# Nanobody edits against a *Streptomyces* polyketide cyclase

The target is a polyketide cyclase from *Streptomyces*, possibly a single domain of the full protein, and the binder is a nanobody.

Target sequence: MLGNHLAALNSGEADRIAADYAEDAIVVLPGKVVAGQEAIRDAFAENGAALPGARYATLSVTESSDLLLLEWQMDAHSVSVTDGIDTFLIYEGLIHRQTSRFTPVER

Starting nanobody: QVQLVESGGGLVQVGGSLRLSCVVSGSIFDEAIVGWYRQAPGKRREMVADIDDDGYANYAGSVKGRFTISRDNAKKTSYLQMNNVKPEDTGVYYCRLLFDLVYWGQGTQVTVSS

Structure prediction before any mutation:
Amino acid sequence: MLGNHLAALNSGEADRIAADYAEDAIVVLPGKVVAGQEAIRDAFAENGAALPGARYATLSVTESSDLLLLEWQMDAHSVSVTDGIDTFLIYEGLIHRQTSRFTPVER
Amino acid sequence: QVQLVESGGGLVQVGGSLRLSCVVSGSIFDEAIVGWYRQAPGKRREMVADIDDDGYANYAGSVKGRFTISRDNAKKTSYLQMNNVKPEDTGVYYCRLLFDLVYWGQGTQVTVSS
């Protein structure tokens, strides 16, 4: 599941990324909620346009049952993230709930 | 198995030049961001330069205009051309790949003498 999702992220294709989410999925970030597969697709399209050259790498995965913790790093042309951390709630091969936090650093 | 092997380090005089090489075994080189990092004694490892699969390069401010990163996908090799070197360039230089994971080489020592 997460391997396919990181490959989708690295493709930069918002429709492919969104396909990993349930129709009623919710992503929660500091101060922001993105609700529904369509809104999630649009957020990834906007994110991809803002981050040319982005490449995501896994630092660690910790899982128990349907709950997964992903630590990740990302380098793009103008921004990097070394402290990415996401929690996923996954049912039937789809992401239903996700939290995400990261600190972008200009380069 | 992905392995990164750095070479080309050694002694260089202030103002001189040195070229580092990183040879990568494995198919991921062509799609990865390859980079060079350095660590001086008692300091954190810091980014020096990186270059993505499209050829877009980034440099630390301290090396801009003096160092040039390049890559040769046919040879699975990245180069760091170090010109006009300074004492603060002394340290262990590490090759880094960012693809599905972060991969590091074992490092090569660069020592700038006056």

The structures and binding outcomes described here all came from a structure prediction model; none was measured. Numbering is sequential along each chain.

## p.Tyr56His

The starting design was the first parent. Its Tyr56, in CDR2, packed against His77 in a loop of the target. This edit swapped the phenol ring for the smaller, more polar imidazole. When p.Tyr56His was introduced into the parent, predicted binding was greatly weakened, so Tyr56 stayed. The model gave no trustworthy placement for the new histidine. The likely reason is size: an imidazole is still aromatic, but offers less surface to cover His77.

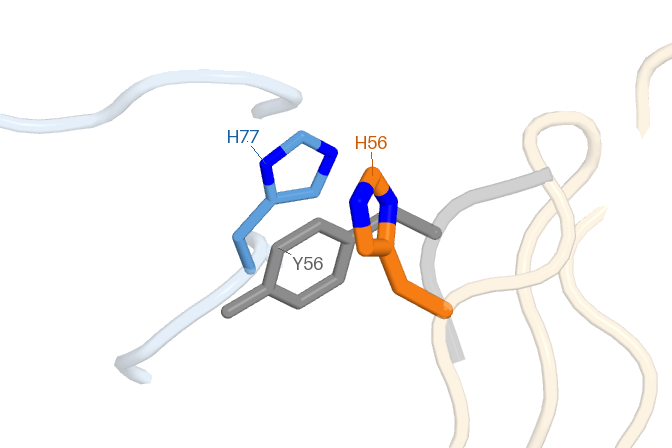
The p.Tyr56His edit, with the old side chain in gray, the new one in orange and the target's His77 in blue. In every panel, a dashed line is a polar contact in that particular model; the text goes by what most predictions agree on, which may be fewer bonds.

## p.Asp100Leu

Asp100 lies in CDR3, where its backbone hydrogen-bonded to the backbone of the target's Thr58, on a strand. The edit replaced a charged side chain with a greasy one. If p.Asp100Leu is made in this parent, binding is predicted to be poorer, by a plain rather than a large margin, and the parent was kept. No new contacts could be read with confidence. Because the recorded bond ran through the backbone, loss of the aspartate side chain does not by itself explain the result.

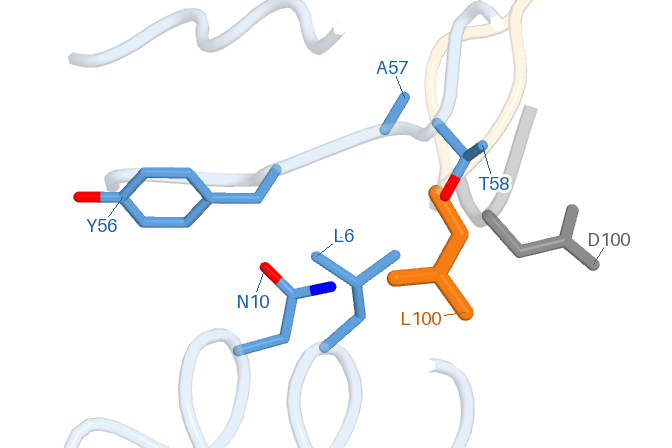
The p.Asp100Leu edit laid onto the parent's pose, with target residues Leu6, Asn10, Tyr56, Ala57 and Thr58.

## p.Arg96Leu

Arg96, also in CDR3, formed a salt bridge with the target's Asp75, at the end of a strand. Leucine has no charge to offer in its place. The predicted outcome for p.Arg96Leu, with the parent as the point of comparison, was a heavy loss, and Arg96 was retained. The modelled position of the leucine was too uncertain to interpret. The probable cause is that Asp75 was left without its positively charged partner.

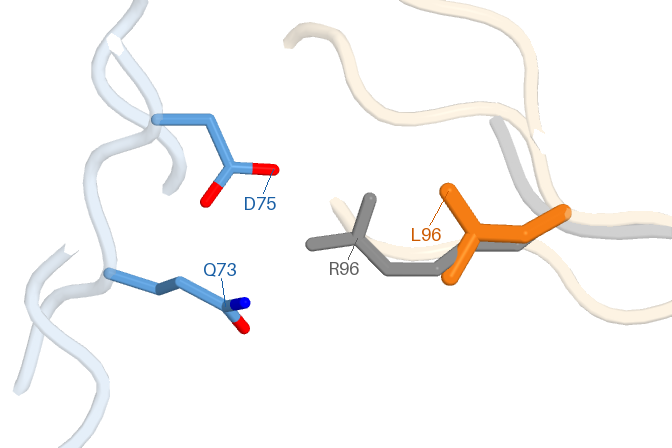
The p.Arg96Leu edit laid onto the parent's pose, with target residues Gln73 and Asp75.

## p.Leu98Asn

Leu98 sat in CDR3 and packed across several target strand residues: Arg55, Ala57, Gln73 and Asp75. Asparagine is somewhat similar in size but polar. When p.Leu98Asn was introduced into the parent, predicted binding was greatly weakened, and the leucine was kept. The model could not settle the asparagine's contacts. A polar amide probably makes a poor substitute for a greasy side chain that works by packing.

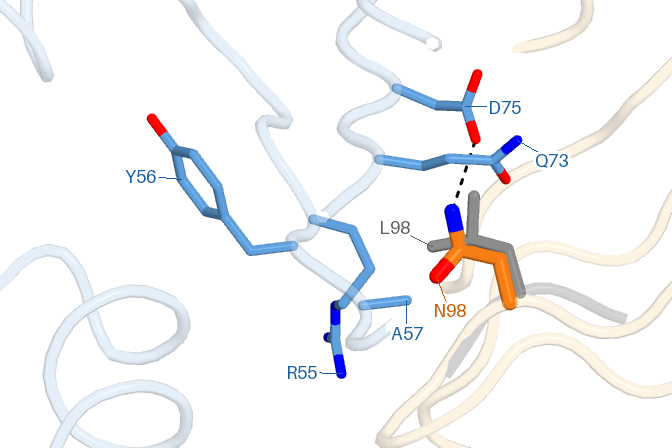
The p.Leu98Asn edit, with target residues Arg55, Tyr56, Ala57, Gln73 and Asp75.

## p.Tyr56Met

This variant returned to Tyr56 and its packing on His77, this time exchanging the aromatic ring for a flexible, greasy chain. If p.Tyr56Met is made, binding is likely to be much poorer, according to the model, and the edit was not carried forward. Again there was no dependable view of the new side chain. Methionine is hydrophobic, so greasiness alone was apparently not enough; the broad aromatic ring seems to matter against His77.

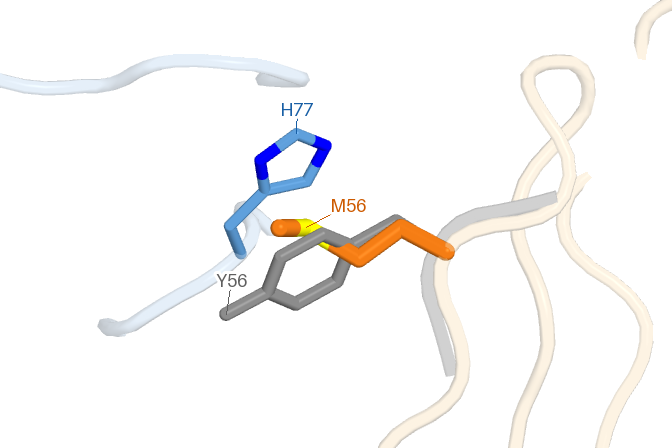
The p.Tyr56Met edit laid onto the parent's pose, with target residue His77.

## p.Asn58Trp

Asn58, in CDR2, used its side chain to hydrogen-bond to the backbone of the target's His77, and it also packed on Arg107. Tryptophan brings a far larger, mostly greasy group. The predicted outcome for p.Asn58Trp, set against the parent, was a heavy loss, so Asn58 remained. How the tryptophan would sit was left unresolved. It probably could not replace the compact amide, being too bulky for a spot that had held a small polar group.

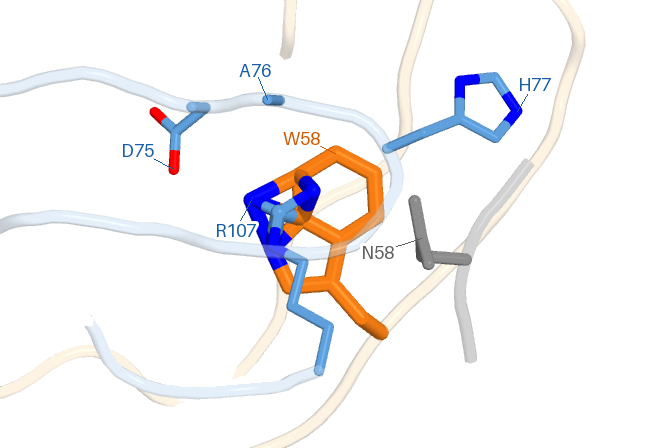
The p.Asn58Trp edit, with target residues Asp75, Ala76, His77 and Arg107.

## p.Ala57Lys

Ala57 lies between those two CDR2 positions, but it made no lasting contact with the target. The edit gave this small, neutral residue a long, positively charged side chain. When p.Ala57Lys was introduced into the parent, predicted binding was improved, by a plain margin, and the variant became the new parent. Lys57 made no steady contact with the target either, so the contacts do not explain the gain. An indirect effect of the added charge is possible, but nothing here shows it.

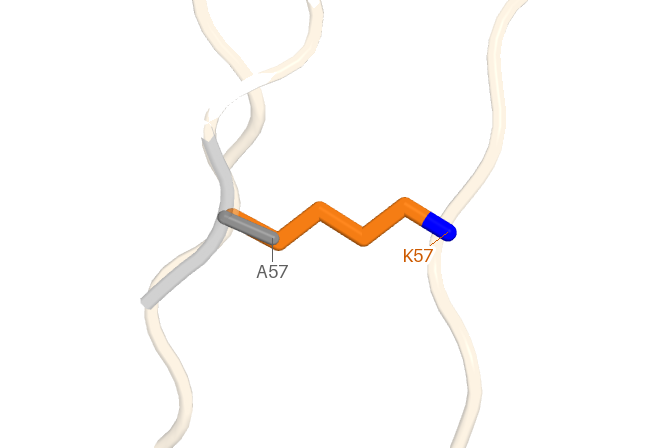
The p.Ala57Lys edit, where no target residue is close enough to be drawn.

## p.Asp100Leu in the Lys57 parent

The leucine edit at Asp100 was repeated with Lys57 now in place. Asp100 still paired through its backbone with the backbone of the target's Thr58. If p.Asp100Leu is made in this parent, binding is predicted to be much poorer, and Asp100 was kept. The leucine's contacts remained unclear. The change was unfavorable in both parents, which suggests that a greasy side chain is unwelcome here, though the contacts do not show why.

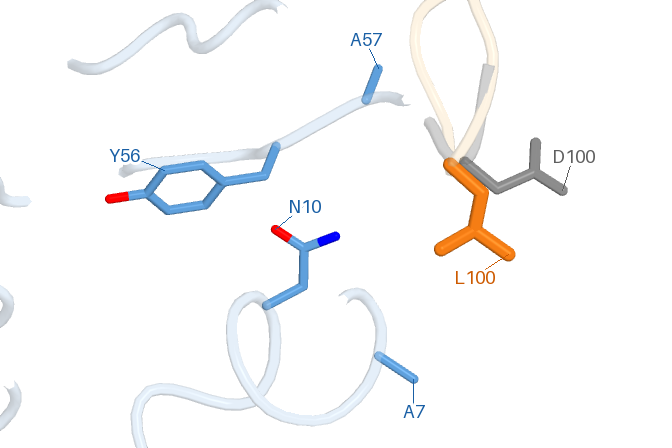
The p.Asp100Leu edit laid onto the Lys57 parent's pose, with target residues Ala7, Asn10, Tyr56 and Ala57.

## p.Asp100Pro

Proline was tried at the same place, removing the aspartate's charge and stiffening the chain. The residue it replaced still had its backbone bond to Thr58. The predicted outcome for p.Asp100Pro, compared with the parent, was a loss, plain in size, and the edit was dropped. This time the contacts could be read: Pro100 kept the backbone bond to Thr58, the binder's Asp53 gained a salt bridge with the target's Arg55, and the binder's Phe99 packed on the target's Asn10. These contacts do not account for the poorer prediction.

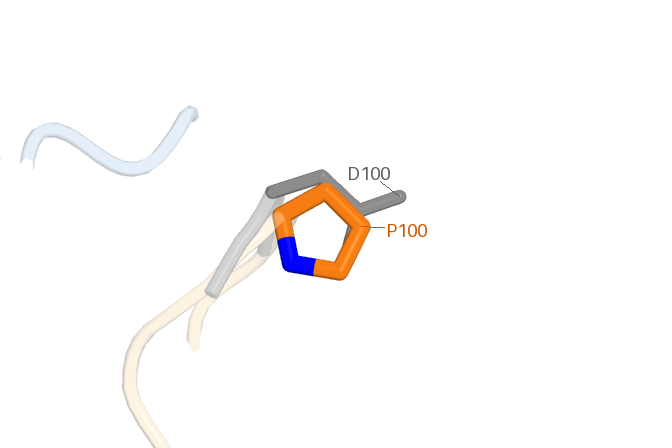
The p.Asp100Pro edit, where no target residue is close enough to be drawn.

## p.Tyr56Glu

Here the ring that packed on His77 was replaced by a negatively charged side chain. When p.Tyr56Glu was introduced into the parent, predicted binding was greatly weakened, and Tyr56 stayed in the design. The glutamate had no reliable modelled position. An acid might have been expected to get along with a histidine, but any such attraction evidently did not make up for the lost aromatic surface.

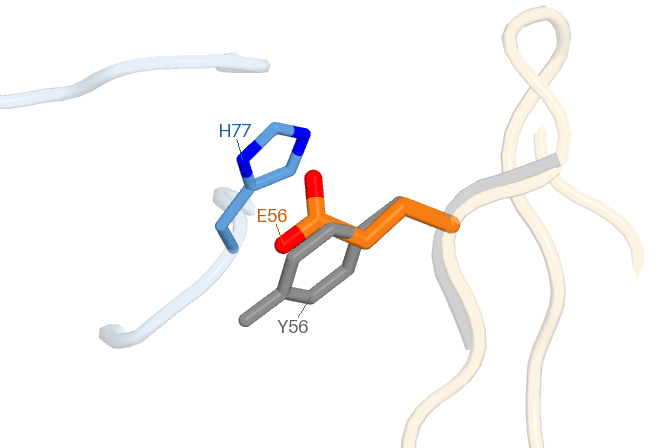
The p.Tyr56Glu edit laid onto the parent's pose, with target residue His77.

## p.Val102Gln

Val102, near the end of CDR3, packed on the target's Gln73. The edit replaced a compact, greasy side chain with a longer, polar one. If p.Val102Gln is made, binding is likely to be much poorer, by the model's estimate, and the valine was retained. No settled contacts emerged for the glutamine. A plausible reason is that its polar amide packs less well than valine in this spot.

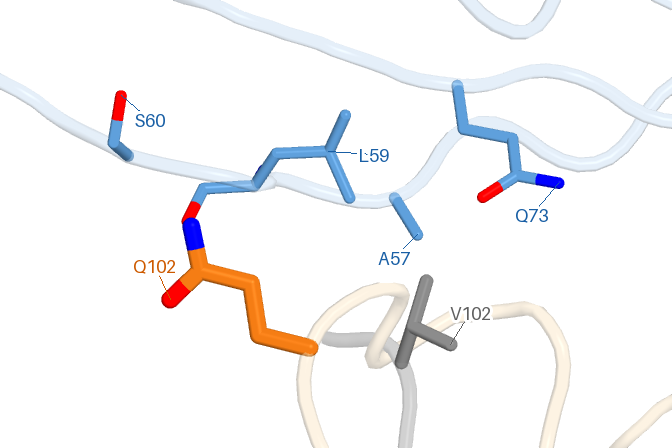
The p.Val102Gln edit laid onto the parent's pose, with target residues Ala57, Leu59, Ser60 and Gln73.

## p.Asp50Glu

Asp50, in CDR2, formed a salt bridge with the target's Arg107 while lying close to Asp75, a residue of the same charge. Glutamate keeps the negative charge but is longer. The predicted outcome for p.Asp50Glu, relative to the parent, was a heavy loss, so Asp50 remained. The model offered no firm placement for the glutamate. Since the charge was unchanged, the added length is the likely problem, perhaps by upsetting the balance between Arg107 and Asp75.

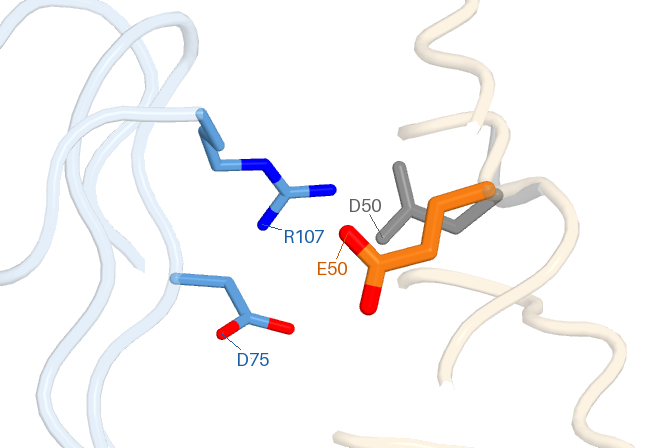
The p.Asp50Glu edit laid onto the parent's pose, with target residues Asp75 and Arg107.

## p.Tyr56Lys

This edit put a positively charged, flexible chain where Tyr56 had packed on His77. When p.Tyr56Lys was introduced into the parent, predicted binding was greatly weakened, and the tyrosine was kept. Where the lysine would point could not be judged. Like the other replacements at this position, it lacks tyrosine's large aromatic ring, which remains the simplest explanation.

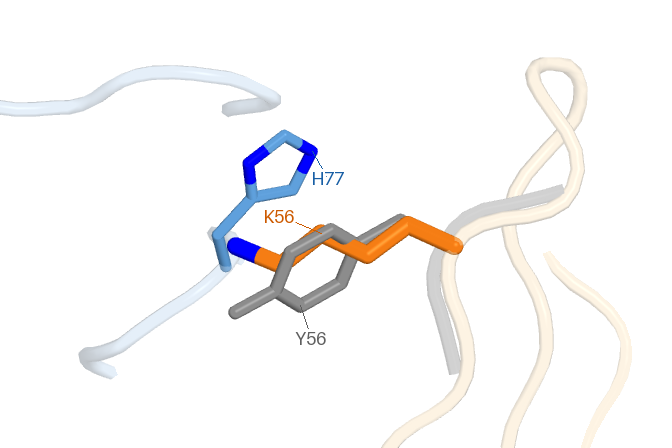
The p.Tyr56Lys edit laid onto the parent's pose, with target residue His77.

## p.Asn58Asp

Asn58 bonded through its side chain to the backbone of His77 and packed on Arg107. Aspartate is nearly the same size, but swaps the neutral amide for a negative charge. If p.Asn58Asp is made, binding is expected to be much poorer, and the edit was not carried forward. Its contacts were left undefined. Nearby Arg107 might have favored an acid, so the result suggests that the neutral amide itself matters.

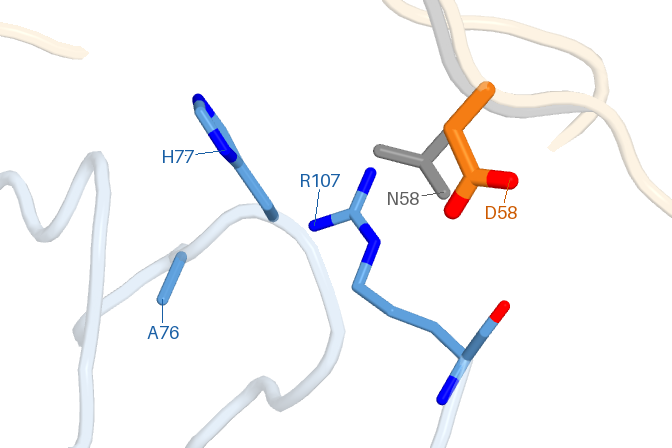
The p.Asn58Asp edit laid onto the parent's pose, with target residues Ala76, His77 and Arg107.

## p.Arg96Tyr

At Arg96, the salt-bridge partner of Asp75, this edit introduced a large aromatic side chain with no charge. The predicted outcome for p.Arg96Tyr, measured against the parent, was a heavy loss, and the arginine stayed. The tyrosine's position was too doubtful to describe. Tyrosine has bulk and a polar hydroxyl, but neither replaces a positive charge facing Asp75.

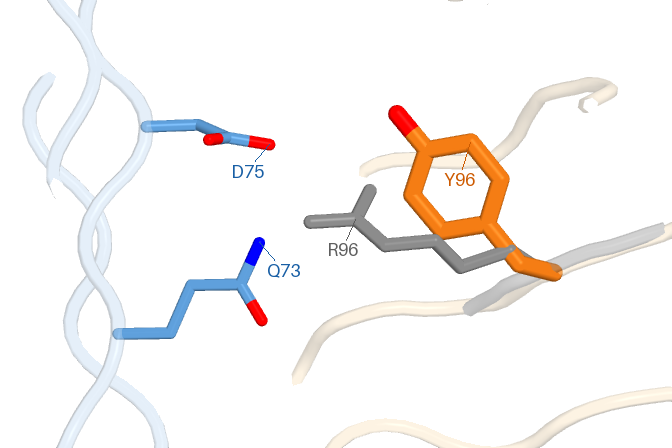
The p.Arg96Tyr edit laid onto the parent's pose, with target residues Gln73 and Asp75.

## p.Leu98Met

Leu98 still packed on Arg55, Ala57, Gln73 and Asp75. Methionine is also hydrophobic, but longer and more flexible. When p.Leu98Met was introduced into the parent, predicted binding was greatly improved, and this variant became the parent. Met98 kept all of leucine's contacts and added the target's Tyr56 and Met74. Elsewhere, Arg96 gained a hydrogen bond to Gln73 and the backbone of Phe99 gained one to Arg55, while the backbone of Glu31 lost its bond to Arg55. The longer greasy chain probably covers more of the strand surface.

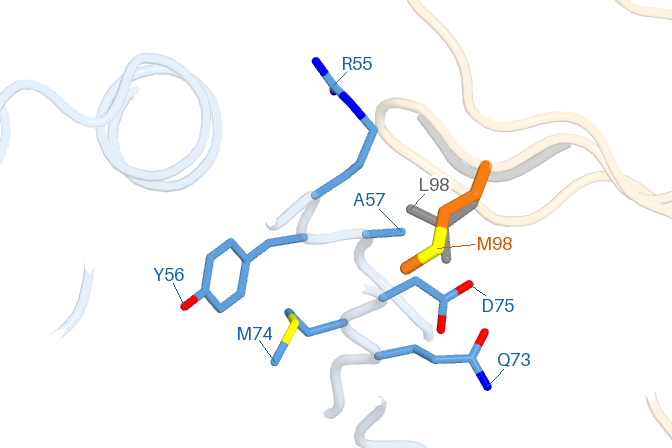
The p.Leu98Met edit, with target residues Arg55, Tyr56, Ala57, Gln73, Met74 and Asp75.

## p.Asp50Gln

The last edit replaced Asp50, the partner of Arg107 and close neighbor of Asp75, with a longer, neutral side chain. If p.Asp50Gln is made, binding is predicted to be much poorer, and Asp50 was kept. Gln50 had only faint contact with Asp75 and Arg107. The Glu31 backbone bond to Arg55 returned, while that of Phe99 was lost. Losing the charge that held Arg107 is the likely cause.

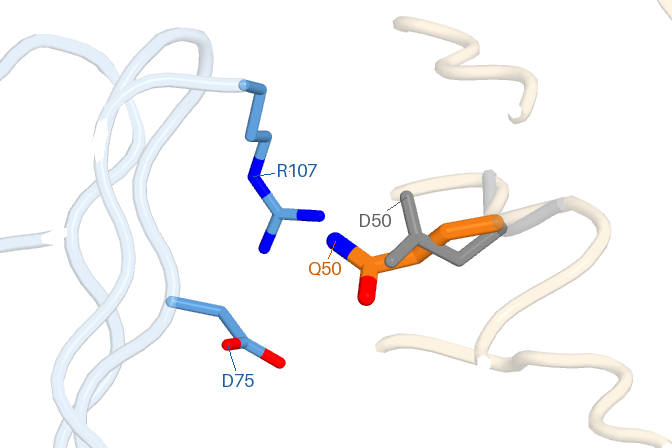
The p.Asp50Gln edit, with target residues Asp75 and Arg107.

## The final design

The best design overall was p.Ala57Lys/Leu98Met, predicted to bind far better than the start.

Final nanobody: QVQLVESGGGLVQVGGSLRLSCVVSGSIFDEAIVGWYRQAPGKRREMVADIDDDGYKNYAGSVKGRFTISRDNAKKTSYLQMNNVKPEDTGVYYCRLMFDLVYWGQGTQVTVSS

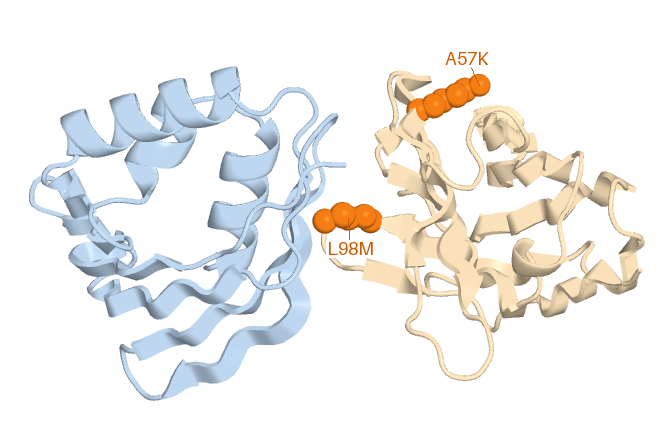
The whole final complex, with the target in pale blue, the binder in pale orange and the side chains that differ from the start as orange spheres.

## What this target wants from a binder

The predictions favor a binder that matches the charges around Asp75 and Arg107 and covers the neighboring strands with greasy side chains. Position 96 calls for a positive charge facing Asp75; neither a greasy nor an aromatic replacement served. Position 50 favors aspartate itself, since both a longer acid and a neutral amide fared badly beside Arg107.

Position 56 wants tyrosine's broad ring against His77, and smaller, flexible or charged substitutes are best avoided. Position 58 favors a compact, neutral amide. At position 98, a long, flexible, hydrophobic side chain suits the strand surface, while a polar one does not. Valine is favored over glutamine at position 102, on the evidence of a single edit.

Two lessons are less certain. Aspartate is preferred at position 100 over leucine or proline, though the contacts do not say why. Lysine at position 57 helped without touching the target, so it is better treated as an observation than a rule.